# Editing a minibinder against the strands of a CARDB protein

A phenylalanine stands out in a run of hydrophobic strand residues near the C-terminus of the target, a CARDB protein from Negativicutes (possibly a single domain of it). The structures and binding effects below are plausible, but all are computed and none is measured.

Target sequence: MPSLINSPAAYSISSSNEGSLVEITITNNNASGGAALANFIVTAIYVGADTEYVWTQEVATLAAQASVTFDLSIDSETYNVANLHVGIAFLNTP

Starting 72-residue minibinder: SEADKQSVKAQLDGFADDMLRRALKAAGGDPVLRKKVRRAIKRHRKNLHDEVDKLAKRLNLAGVPVTKGFQN

The predicted pose of the binder on its target:
Amino acid sequence: MPSLINSPAAYSISSSNEGSLVEITITNNNASGGAALANFIVTAIYVGADTEYVWTQEVATLAAQASVTFDLSIDSETYNVANLHVGIAFLNTP
Amino acid sequence: SEADKQSVKAQLDGFADDMLRRALKAAGGDPVLRKKVRRAIKRHRKNLHDEVDKLAKRLNLAGVPVTKGFQN
């Protein structure tokens, strides 16, 4: 089961360590037909005892109820979700 | 616009602060890991600001359409 990292009302962020890959998934929680999330940055940092990893990705759009998944280059055998920190910054403002 | 860029940088500063707080909590009382966390976030905070400037140009946050001249 994916681990939930962040769940503000409009979106959720989860991670999984299935197979040999560490993944993060961003889901737009807006109701079907609702607003897309557009022009945002996803950034992740992982700091373990023997590991440091930073990752950033732009996303042009994510439709309501849609998800996008990214693979992270983190060793899945030693992965500890408590060491992973993911955030989103929206480039369009009020 | 300049206001939009500053809003994004403020969001990223908030990210860095929040990530620092959460990462330090996850590190618990391990002084080696806590030091790694502080160093890593300090170094990458600057890089995130640079990324915002690059991204703002690409995403037309200054009001210039990115697609002008590229409608193929």

Target residues are always marked as such, and all others belong to the binder. The working design is the best one so far.

## Variant 1: K54R and T67Q

The K54R/T67Q variant, set against the start, is predicted to be a much stronger binder. The start has no reliable docked pose. Now Q67, in the binder's strand, pairs backbone to backbone with target F90, packs against target F90 and N92, and hydrogen-bonds to the latter. R54, in helix 2, makes no lasting contact. That suggests the glutamine matters more, though neither edit is tested alone. Both enter the working design.

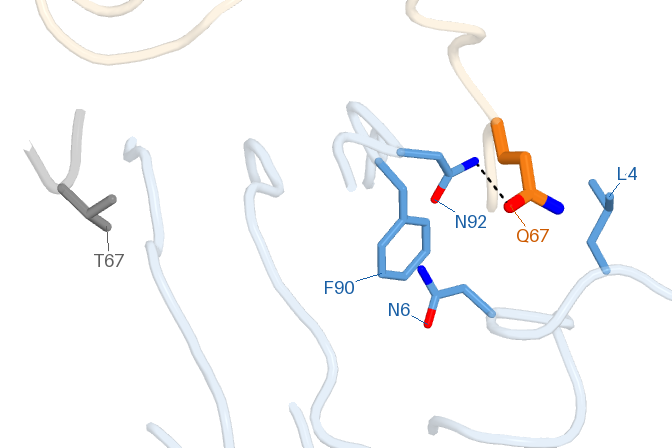
T67Q near target F90 and N92, with the old binder overlaid on the new pose (old side chain gray, new orange, target residues blue). Each close-up shows one of several predicted models, with close polar atoms joined by dashes; the text counts only contacts that most of the models share.

## Variant 2: A40I and R43E

The A40I/R43E variant looks like a much worse binder than the working design in the model. In helix 2, A40's backbone hydrogen bond to target E52 gives way to I40 packing against target V47 and E52. E43 loses the arginine's contact with target V54, and the pose shifts. Either added bulk or a negative charge near target E52 could be responsible.

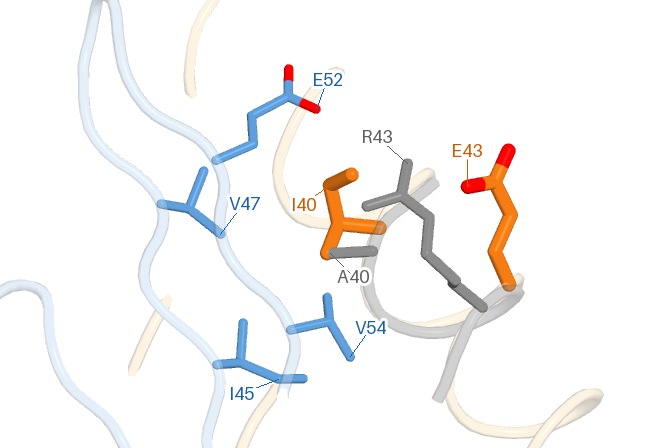
A40I and R43E with target I45, V47, E52 and V54.

## Variant 3: K68P

With K68P, predicted binding drops sharply. K68 only grazes target Y11, I88 and A89, and P68 holds no contact. Further along the strand, Q71 loses its hydrogen bond to target S15 and its packing on target V86. Proline restricts the backbone, so it probably distorts the strand.

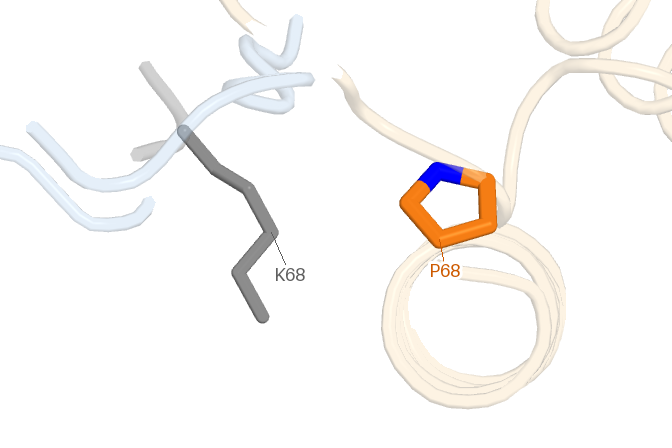
K68P, with the old binder overlaid on the new pose.

## Variant 4: R43Y

Relative to the working design, R43Y greatly weakens the modelled association. Like glutamate earlier, tyrosine fails to keep this helix 2 position against target V54, and new packing of L55 on target L91 does not compensate. Arginine's long, flexible chain may reach the valine more easily than either replacement.

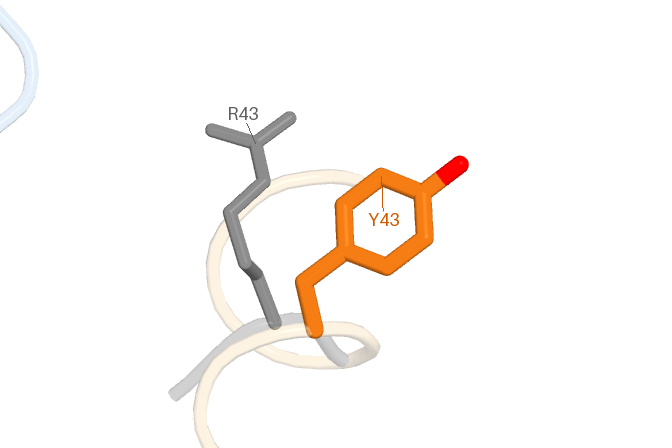
R43Y, with the old binder overlaid on the new pose.

## Variant 5: L48Y and K68R

The L48Y/K68R variant is predicted to be a far weaker binder than the working design. L48, in helix 2, rests against target I41, whereas the variant cannot be placed reliably. A larger, more polar ring may crowd that contact, but the strand edit could also contribute.

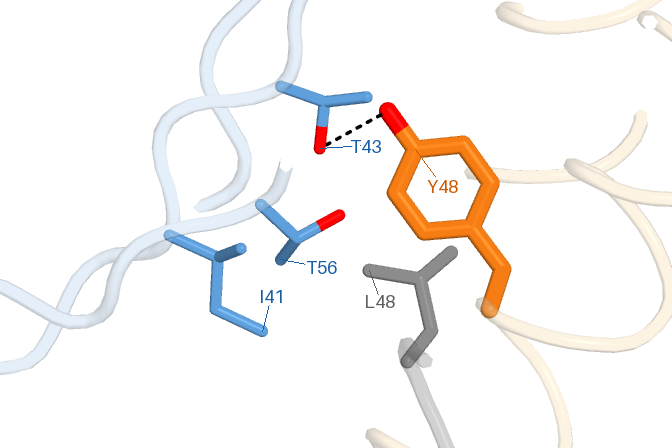
L48Y with target I41, T43 and T56.

## Variant 6: K36I and Q71N

K36I with Q71N looks like a much worse binder in the prediction, and no dependable pose emerges. In the working design, K36 of helix 2 lies on target V47 and hydrogen-bonds to the backbone of target A49. Q71 packs against target I13 and V86 and hydrogen-bonds to target S15. Isoleucine's side chain cannot donate a hydrogen bond and asparagine has less reach than glutamine, so either edit could be costly.

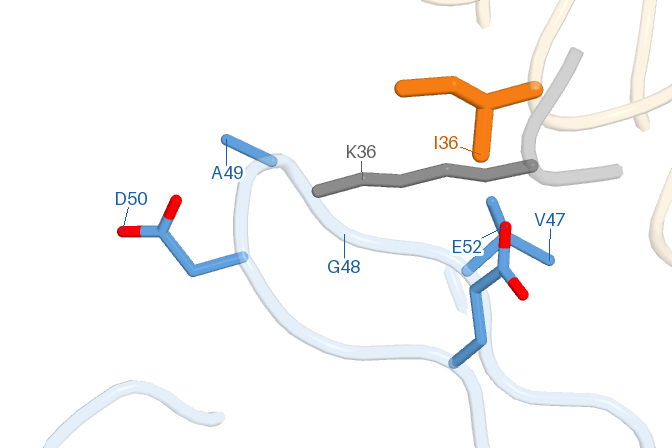
K36I with target V47, G48, A49, D50 and E52.

## Variant 7: F15M

With F15M, binding drops, per the model. F15, in helix 1, covers target G87, I88 and A89. M15 trades target A89 for target T43 and the pose shifts. Some new contacts form, but the R39 salt bridge to target E52 and the R43 contact with target V54 disappear. A flat ring probably suits the backbone exposed at a glycine better than a flexible chain does.

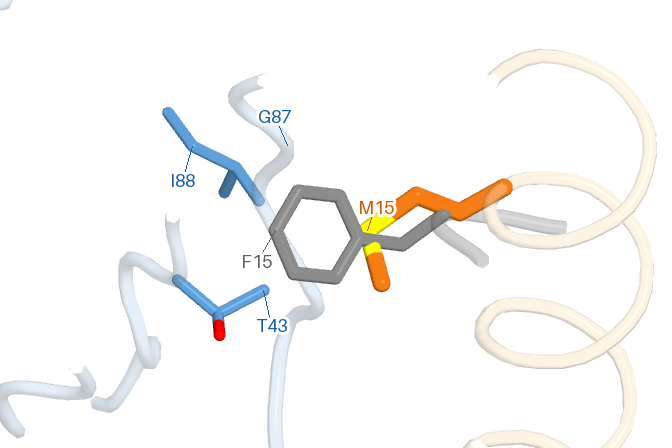
F15M with target T43, G87 and I88, the old binder overlaid on the new pose.

## Variant 8: A23S

Relative to the working design, A23S severely weakens the predicted association. A23, in helix 1, touches target H85, and the serine variant has no trustworthy pose. The hydroxyl may be unwelcome in a close contact, or serine's lower helix propensity may unsettle the binder.

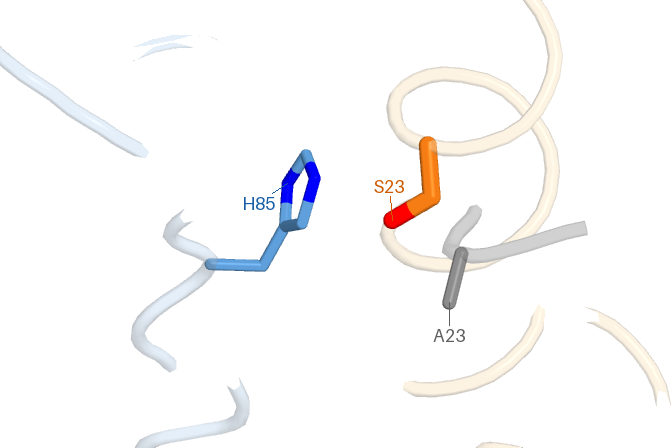
A23S with target H85.

## Variant 9: R39K

The R39K variant, set against the working design, is expected to be a much weaker binder. R39, in helix 2, packs against target E52 and forms a salt bridge with it. K39 keeps the charge but makes no stable contact, and Q71 loses contacts too. Arginine's reach and broad guanidinium group seem to matter beyond charge alone.

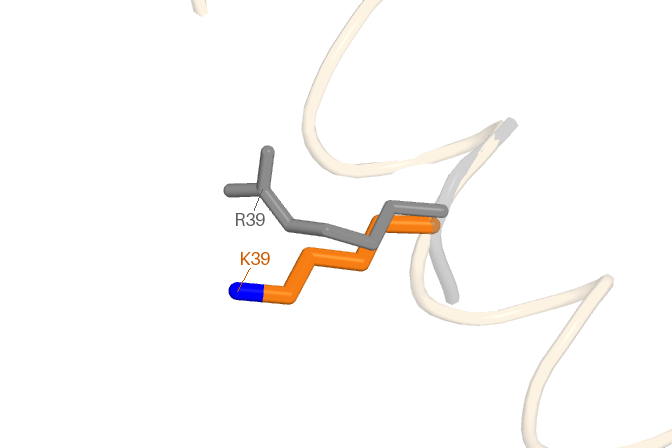
R39K, with the old binder overlaid on the new pose.

## Variant 10: L33F and K68H

The L33F/K68H variant looks like a far worse binder in the model. L33, in helix 2, sits against the target loop at G48, where a ring might fit poorly. With no reliable pose and the strand edited as well, the cause stays open.

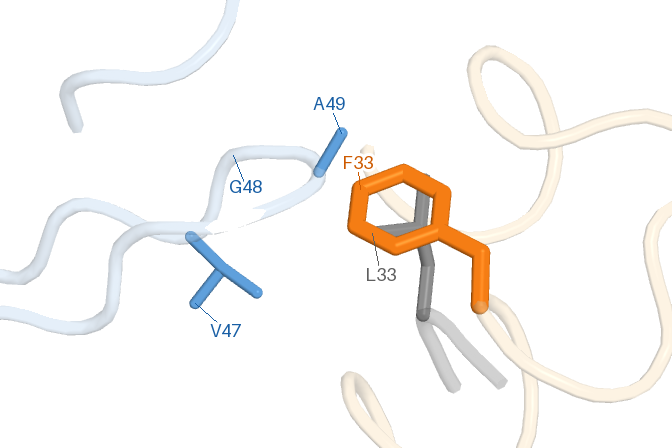
L33F with target V47, G48 and A49.

## Variant 11: V66K

With V66K, computed binding falls steeply. V66 only brushes target A89, F90 and L91, yet the variant has no convincing pose. Replacing a strand-favoring, β-branched residue with a charge beside this nonpolar stretch is a likely cause.

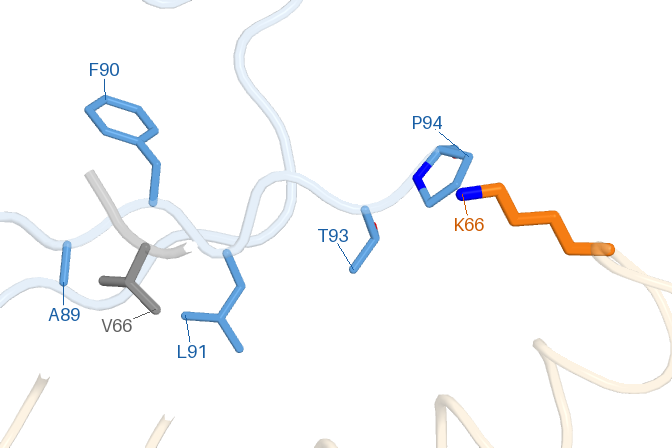
V66K overlaid on the earlier pose, near target A89, F90 and L91.

## Variant 12: N47K

N47K leaves the predicted association about the same. N47, in helix 2, skims target V54 and T56, and the longer lysine packs against both. The extra contact brings no clear benefit, so N47 stays.

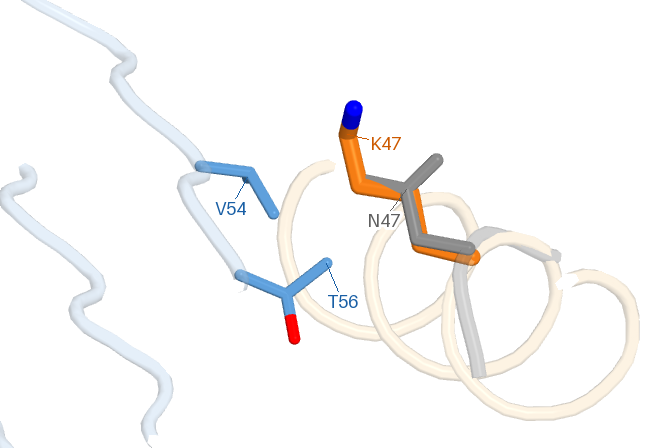
N47K with target V54 and T56.

## Variant 13: R39V

The R39V variant is predicted to be a far weaker binder than the working design, and its placement is uncertain. Valine cannot form the salt bridge with target E52. Together with R39K, this suggests the position needs both the charge and the shape of arginine.

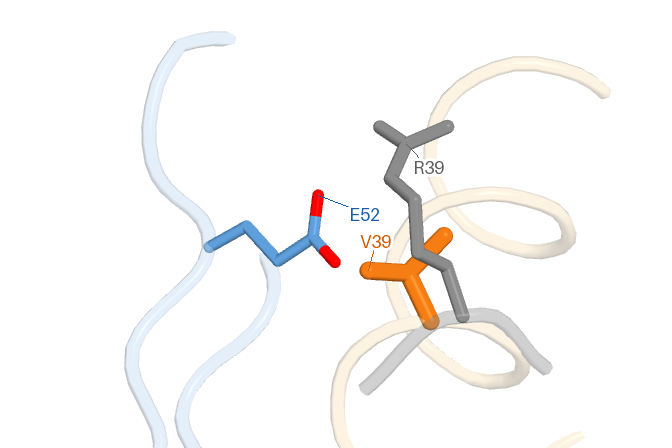
R39V overlaid on the earlier pose, with target E52.

## Variant 14: H44M

The H44M variant looks like a better binder than the working design in the model. H44, in helix 2, contacts target T43 and I45. M44 keeps only target T43, while A40 and I41 settle onto target I45 and K36 gains a hydrogen bond to the backbone of target G48. M19 leaves target I45, and F70 leaves target G87. Flexible, nonpolar methionine may let the helix seat better on the strands. H44M is carried forward.

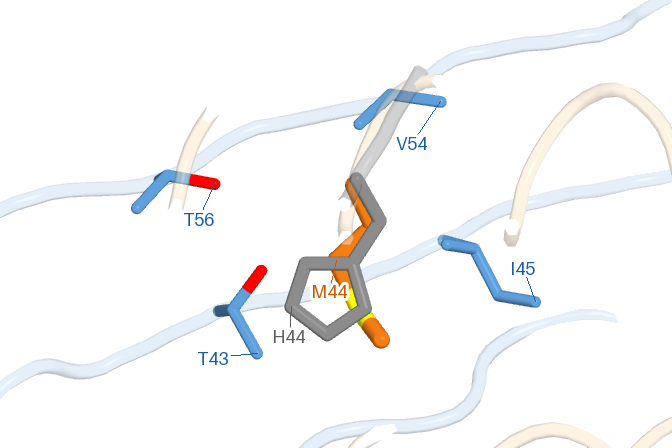
H44M with target T43, I45, V54 and T56.

## Variant 15: P65T

With P65T, binding rises, per the model. T65 keeps the backbone pairing with target N92 but loses proline's packing there. Elsewhere, N47 hydrogen-bonds to target T56, L59 meets target L4 and V66 meets target A89, while V8, L48 and V64 lose some packing. Threonine favors extended backbones, so the gain may come from a better-shaped strand. P65T joins the working design.

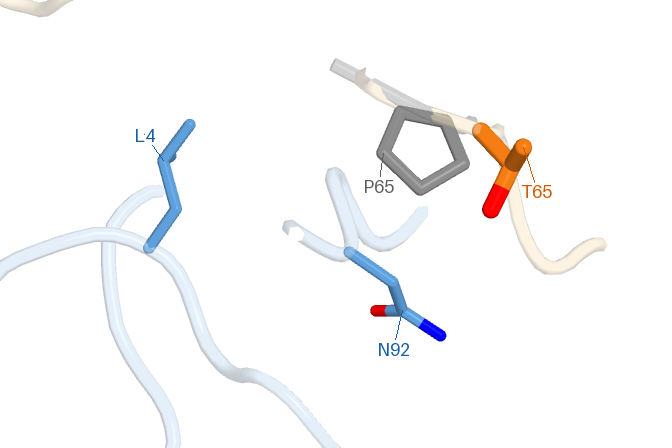
P65T with target L4 and N92.

## Variant 16: M19F and Q71Y

Relative to the working design, M19F with Q71Y weakens the predicted association. F19, in helix 1, keeps target H85, V86 and G87 and adds target T43 and I45. Y71 also packs more widely but loses glutamine's hydrogen bond to the backbone of target I13. A23 and A40 come away from target H85 and I45, and K36 loses its bond to target G48. The larger rings may prop the helices away, though neither edit is isolated.

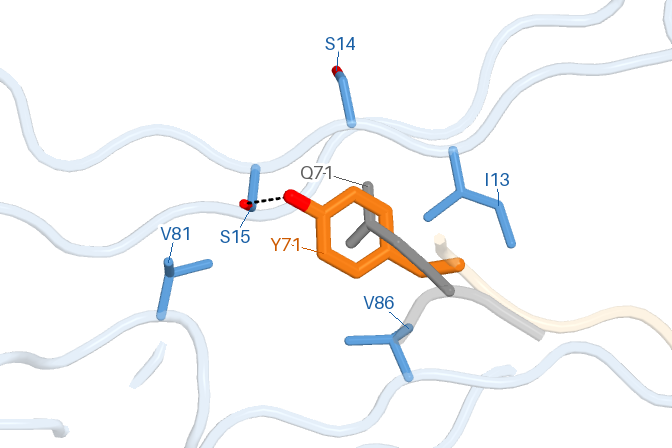
Q71Y with target I13, S14, S15, V81 and V86.

## Variant 17: L59M and V66I

The L59M/V66I variant, set against the working design, is predicted to be a roughly equivalent binder. In the loop, M59 keeps target N39 but loses target L4. I66 keeps target A89 and adds target L91, while Q67 moves from target P8 and A9 to target N6. The gains and losses apparently cancel, and neither edit is kept.

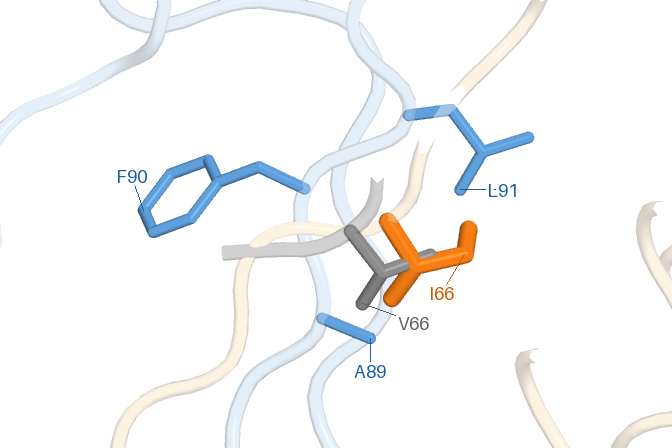
V66I with target A89, F90 and L91.

## The resulting design

The best design is variant 15, carrying H44M, K54R, P65T and T67Q. It is predicted to bind far better than the start, with a confidently modelled interface.

Final sequence: SEADKQSVKAQLDGFADDMLRRALKAAGGDPVLRKKVRRAIKRMRKNLHDEVDRLAKRLNLAGVTVQKGFQN

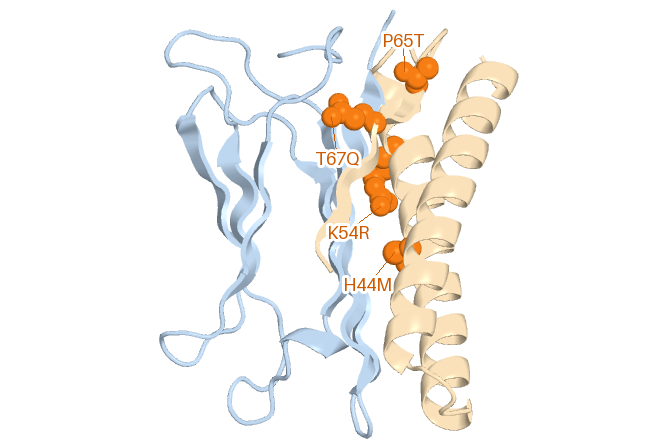
The final complex, with the target pale blue, the binder pale orange and side chains that differ from the start as orange spheres.

## What this target wants

The predictions favor a binder strand whose positions 65, 67, 69 and 71 pair with the backbone of target N92, F90, I88 and V86. Threonine does better than proline at 65, and valine or isoleucine suits 66. Glutamines at 67 and 71 add hydrogen bonds, though neither position is edited alone.

In helix 1, the predictions favor an aromatic F15 over target G87 and a small, nonpolar A23 against target H85. In helix 2, they favor arginine at 39 for target E52, arginine at 43 for target V54, and methionine at 44 for target T43. Position 47 accepts asparagine or lysine.

The models argue against proline in the strand, lysine at 66 and serine at 23. They also counsel caution with larger rings, since broader packing at one position can come with lost contacts elsewhere.